# Minibinder changes against a Brassicaceae cystatin domain

The target is a cystatin domain-containing protein from Brassicaceae.

Target sequence: MKKKKDIVESINDPDWDKDSFDGLEYHPSDDDSEYIDEDLEKRTRFYHRTVIETKGFFEPSDDLPLCLWAGISVVWDLEQEVHEGVTCRQFLADMASLCLEKYNKRKGLNVKFEHILRANFYPGGFTKYYITFAARESDSFDAPLVEYQAKAGRSAGKTYPILCRPSPTPK

Starting binder: GKESEEAREKILDAVQELIEASRSGVDEEDIALKYNDILKIVKHAPGNKDLAEEISEILSKTDLPEYVRKMIKEIAKELE

The two are predicted to dock like this:
Amino acid sequence: MKKKKDIVESINDPDWDKDSFDGLEYHPSDDDSEYIDEDLEKRTRFYHRTVIETKGFFEPSDDLPLCLWAGISVVWDLEQEVHEGVTCRQFLADMASLCLEKYNKRKGLNVKFEHILRANFYPGGFTKYYITFAARESDSFDAPLVEYQAKAGRSAGKTYPILCRPSPTPK
Amino acid sequence: GKESEEAREKILDAVQELIEASRSGVDEEDIALKYNDILKIVKHAPGNKDLAEEISEILSKTDLPEYVRKMIKEIAKELE
């Protein structure tokens, strides 16, 4: 049954390209926690707003609070090794390339990965990576660099592409 | 005060989660990234010699992969 098999393949990853932040809006009333320190309160409110507005792809900022295991953290040093012989930059590039490969296949495109710009991650048993990278949308070396976003999960040594898209244009 | 005790609790929780992650088969890369995050936090915090000794005691009582043991030793060293 060829048609039944084709239908199954078209839905075999129904969660691809769905962003859990879509439709979320920051409401200051949702951030009504008791803070001992006004600086901590200001930084925490900035973090919560920035996470929602950027869908987790926020840039590093001195205004961010201390983030431990319970939040989205910035990858501070792309050149550090995550294990012997592998830099964080290469580790992230491999994940972004997998996401971009799936994006290209699903859209019938040939966008080319160029280099990592920045990344954030939410650690856990299923670690989420929010990767911002530069890419070229044509085979021409004269093609301008375009900023792209990739989200991937990792668990037990496996990478699970979640989404890939051109970065939204800020207004 | 409360900020110092809150920071202490968060650092201890982070150390314990590194240990549990290493035992649960969490990937070394994810552990390394979290270690660097913890180390950045510790480097910008006031020293805490009592906490450093507490972490060192945890190390002496816990069987760990060498790379994790080295990470936790460095955290304790930065707290001194």

All structures and binding effects described here were computed, not measured.

## The binder's loop and helix 2

Step 1 made D27S+K34V in the starting design, the initial parent. Binder D27 had paired with target R154, touched A156 and hydrogen-bonded to the G157 backbone, while binder K34 had bonded to the target's L68 backbone and lain against W69. The predicted effect was negative. The variant could not be placed reliably on the target. Lost polar contacts at either position may have been responsible.

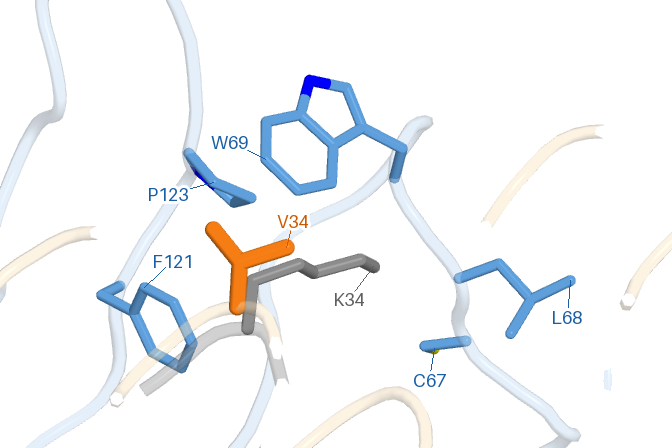
K34V near target L68 and W69, with the variant laid onto the parent's pose (old side chain gray, new orange, target residues blue). Only one of the repeated predictions is pictured each time, with dashes for its possible hydrogen bonds; only those that persist from model to model count as bonds in the text.

Step 2 combined E17R+D27F. Binder E17, in helix 1, had rested on target W69, and D27 had made the salt bridge to target R154. The variant was predicted to bind more weakly, and its position was uncertain. Phenylalanine cannot form that bridge, though the charge reversal at 17 may also have mattered.

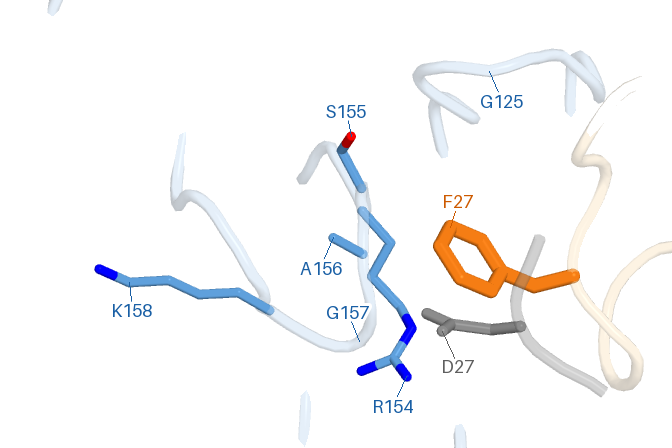
D27F beside target R154, A156 and G157.

Step 3 tested K34N alone, replacing the lysine that reached target L68 and W69. Predicted binding weakened, again without a dependable pose. Asparagine, like valine, is probably too short to reach the backbone while lying along the tryptophan.

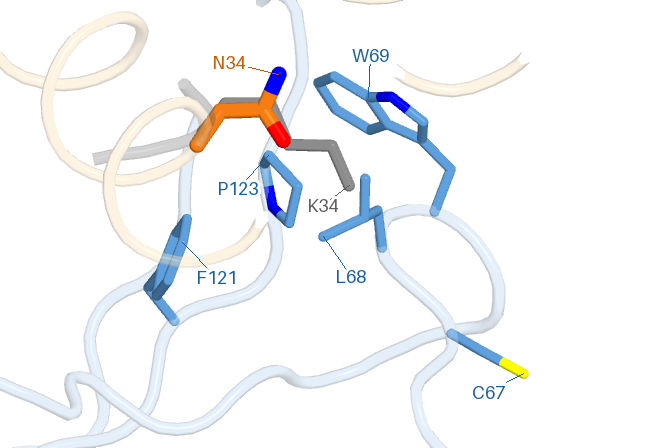
K34N with target L68, W69 and F121.

Step 4 made E29H+L33I in helix 2. Binder E29 had touched target V82, H83 and F91, with a hydrogen bond to H83 and a salt bridge to R154. Binder L33 had sat against target V82, F121 and Y129. The predicted effect was negative, and no clear binding arrangement emerged. The missing charge, the altered branching at 33, or both could have been the cause.

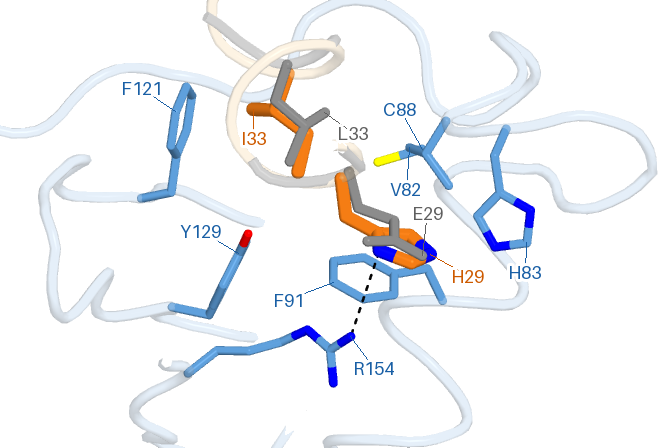
E29H+L33I among target V82, H83, F121, Y129 and R154.

## Helix 1 and the target's loops

Step 5 introduced K10V+A21L. Binder K10 had leaned on target L68, and A21 had no consistent partner. This variant was predicted to bind much more tightly and became the parent. V10 met target C67 and L21 met P123. Binder V26 and K34 gained contact with target G124 and F121, respectively, while binder I41 left target L68. Nonpolar side chains plausibly suited these largely nonpolar loop patches, but neither change was tested alone.

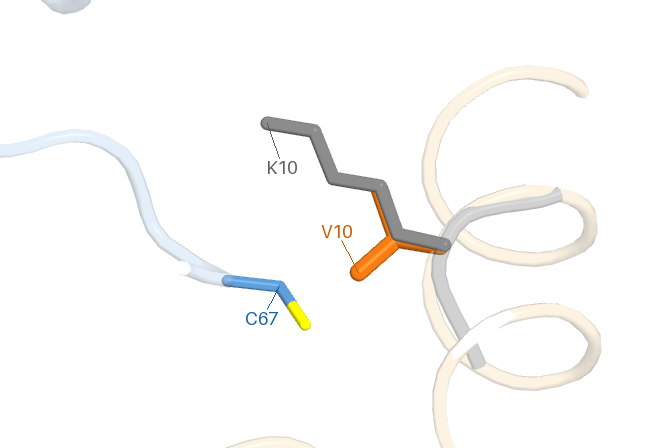
K10V beside target C67, with the old binder laid onto the new pose.

## Around target R154 and the hydrophobic pocket

Step 6 made D27Y+D30W. Both binder aspartates had formed salt bridges with target R154, and D30 had also hydrogen-bonded to target T127 and Y129. The predicted effect was strongly negative, with no trustworthy placement of the binder. The large rings probably crowded the site while depriving the arginine of nearby negative charge.

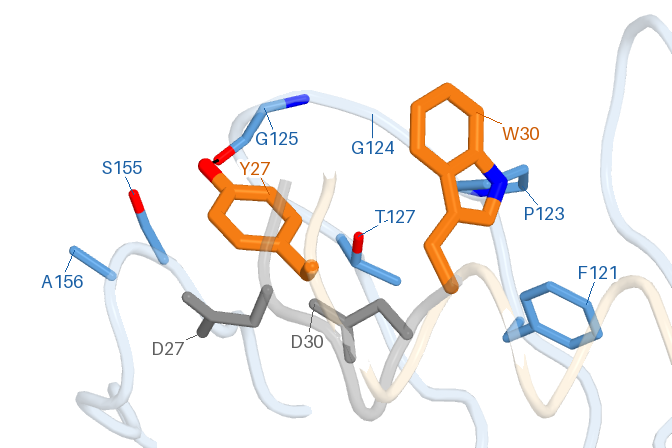
D27Y+D30W near target G124, G125, T127 and A156.

In step 7, E29I replaced the glutamate that bonded to target H83 and R154 and lay against V82 and F91. The variant was predicted to bind more weakly. I29 still touched target V82, H83 and F91, but the polar bonds were gone, and binder D27, A32 and L33 lost some packing. Nonpolar contact alone apparently could not replace the carboxylate.

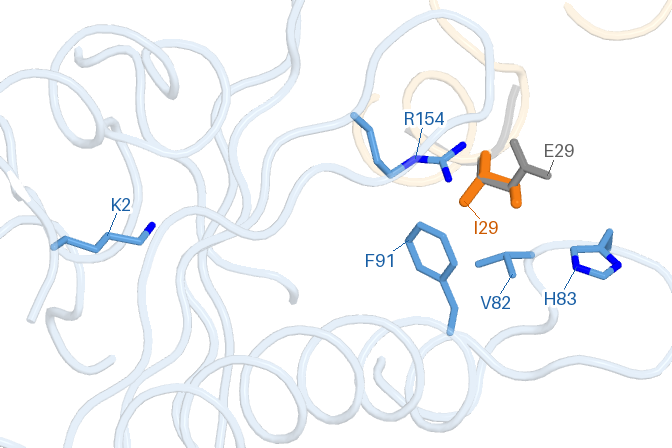
E29I with target V82, H83, F91 and R154.

Step 8 was L33F. In this parent, the leucine occupied a pocket formed by target V75, V82, C88, F91, F121 and Y129. The predicted effect was positive, and F33 was carried forward. The ring kept those neighbours and also reached target L92, probably filling the aromatic-lined pocket more completely. Binder D30 settled against target R154 but lost its hydrogen bond to T127, and binder K34 left target F121.

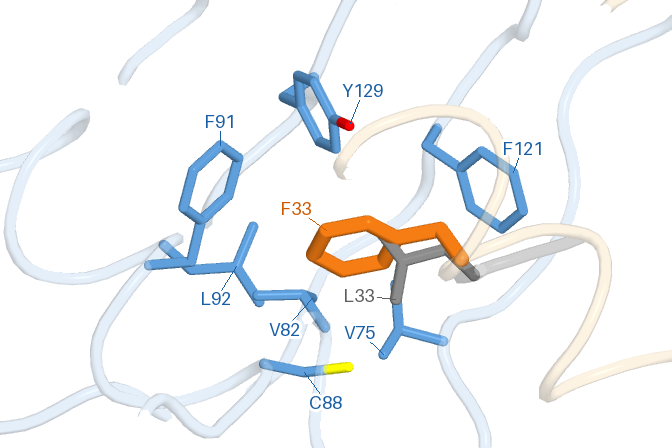
L33F among target V75, V82, C88, F91, L92, F121 and Y129.

Step 9 paired E17R+F33L. Binder E17 had only grazed the target around W69 and P123, whereas F33 had reached L92 in the pocket. Weaker binding was predicted. R17 lay on target W69 and hydrogen-bonded to the W69 and P123 backbones, and binder D30 and K34 picked up hydrogen bonds too, but L33 fell short of target L92. Given step 8, the likely reading was that these bonds did not make up for poorer pocket filling.

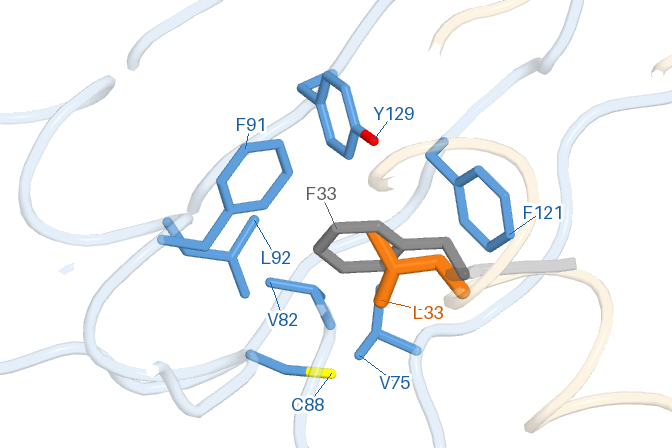
F33L in the pocket lined by target F91, L92, F121 and Y129.

## Along helix 1

Step 10 made V10A+A14G. Binder V10 had by then been resting on target L66 and L68, and A14 had no regular contact. The variant was predicted to bind more tightly and became the parent. A10 only brushed target L66 and C67, and G14 had no steady partner. However, binder E6 lost an unfavourable approach to target D37, paired with R43 and hydrogen-bonded to the L66 backbone, while binder K2 met target D37. The smaller residues may have let helix 1 settle differently, though their separate roles were unresolved.

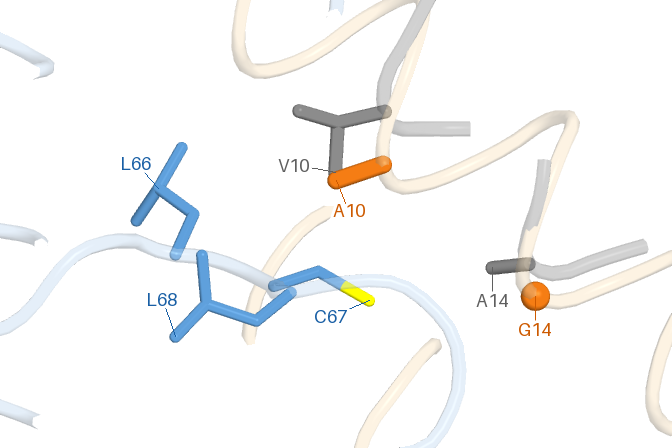
V10A+A14G near target L66, C67 and L68.

Step 11, E17K, altered a binder residue that only skimmed target P123. The predicted effect was neutral, so the parent stayed. K17 made similarly faint contact, and binder D13 gained a contact with target C67. Charge seemed to matter little at this peripheral position.

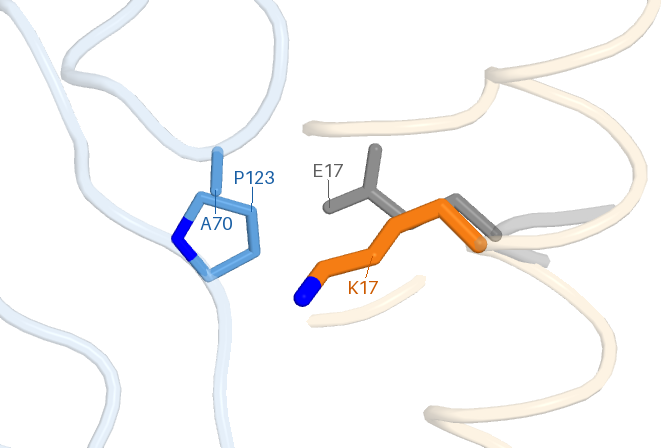
E17K near target A70 and P123.

## The centre of helix 2

Step 12 combined D30W+F33V. Binder D30 had lain against target T127 and bonded to Y129 and R154, and F33 had filled the pocket. The variant was predicted to bind far more weakly and had no well-defined pose. Tryptophan probably disrupted the polar site while valine underfilled the pocket, but the effects could not be separated.

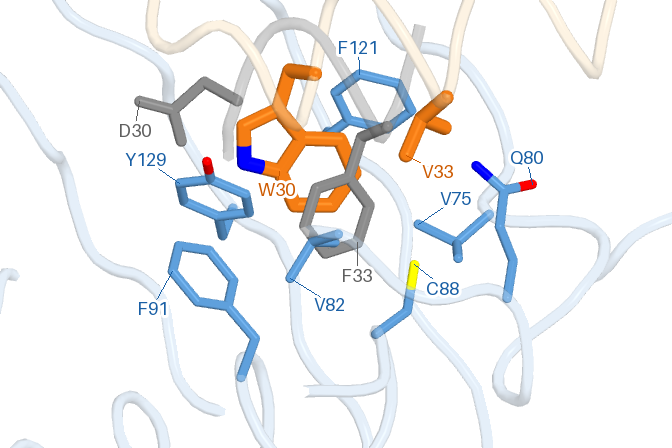
D30W+F33V with target V75, V82, F91, F121 and Y129.

Step 13 made E9R+F33E, changing a helix 1 glutamate with no lasting target contact and the pocket phenylalanine. The predicted effect was strongly negative. The binder adopted a different pose, with E33 paired to target K158 and R9 still lacking a partner. Burying a charge in the hydrophobic pocket was probably too costly.

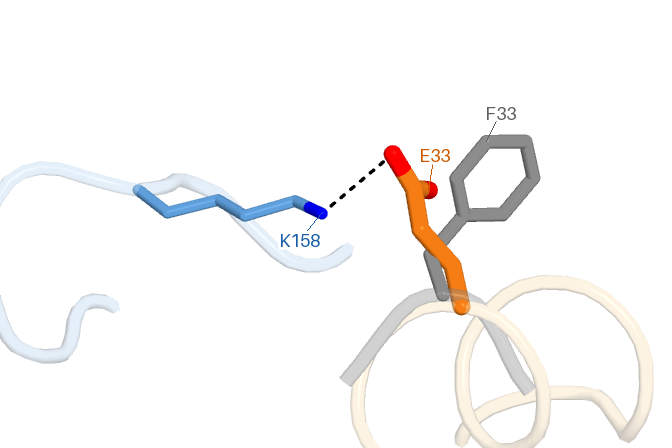
F33E beside target K158, with the old binder laid onto the new pose.

## The edges of the interface

Step 14 introduced E6G+A7E in helix 1. Binder E6 had paired with target R43 and both touched and hydrogen-bonded to L66, which A7 only grazed. The predicted effect was negative. G6 and E7 merely brushed target L66. Binder K2 lost target D37, and the binder's own D37 lost a hydrogen bond to target W76. A glutamate one position along apparently could not stand in for E6.

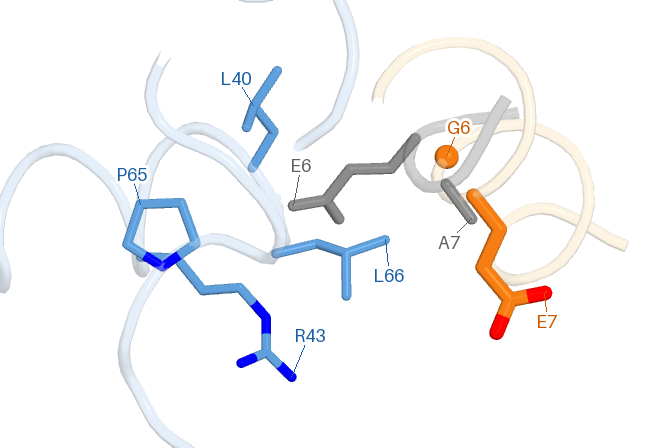
E6G+A7E near target L40, R43, P65 and L66.

Step 15 was N36L, at a helix 2 residue lying against target Q80. Predicted binding was essentially unchanged, and the change was not kept. L36 also touched target Q80, while binder E29 lost contact with target V82. Leucine seemed to gain nothing against this polar neighbour.

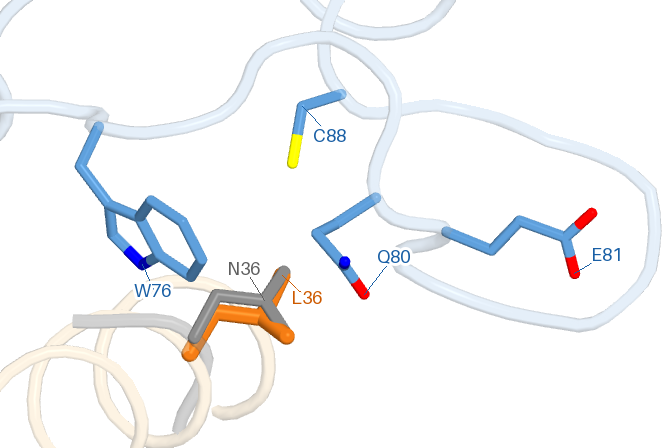
N36L with target W76, Q80 and E81.

Step 16 made E6M+E9I. Binder E6 had bonded to target R43 and L66, and E9 had no stable contact. The variant was predicted to bind more weakly. M6 only skirted target D37 and L40, I9 grazed target W69, and binder D37 again lost its bond to target W76. As in step 14, losing the E6 carboxylate was a plausible cause, although it was never tested alone.

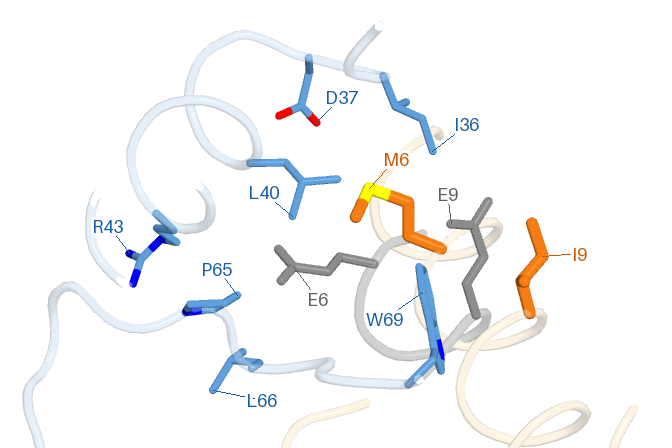
E6M+E9I near target D37, L40, R43, L66 and W69.

## What the target wants from a binder

The best design came from step 10 and carried K10A+A14G+A21L+L33F. It was predicted to bind much more tightly than the starting design, with a confidently modelled interface.

Best binder: GKESEEAREAILDGVQELIELSRSGVDEEDIAFKYNDILKIVKHAPGNKDLAEEISEILSKTDLPEYVRKMIKEIAKELE

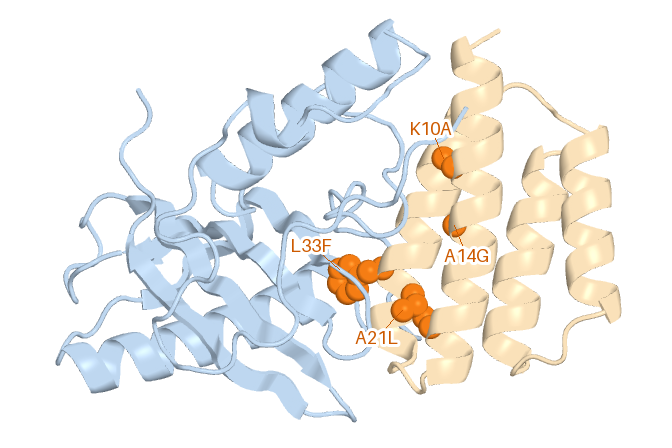
The whole final complex, with the target pale blue, the binder pale orange and side chains that differ from the start as orange spheres.

The predictions favor a large hydrophobic side chain at binder position 33, with phenylalanine preferred over leucine in the pocket extending to target L92. Beside it, they favor aspartates at binder 27 and 30, facing target R154. They also support keeping binder E29 and K34, whose single replacements weakened predicted binding in earlier parents, although their original polar bonds were not evident in the final model.

On helix 1, the predictions favor a glutamate at 6 for target R43 and the L66 backbone, small residues at 10 and 14, and leucine at 21 against target P123 and G124. All of this helix 1 evidence came from paired changes. Binder positions 17 and 36 looked more tolerant.

The predictions argue against a small or charged residue in the pocket, bulky aromatics in place of the aspartates, and giving up a well-placed carboxylate for nonpolar contact alone.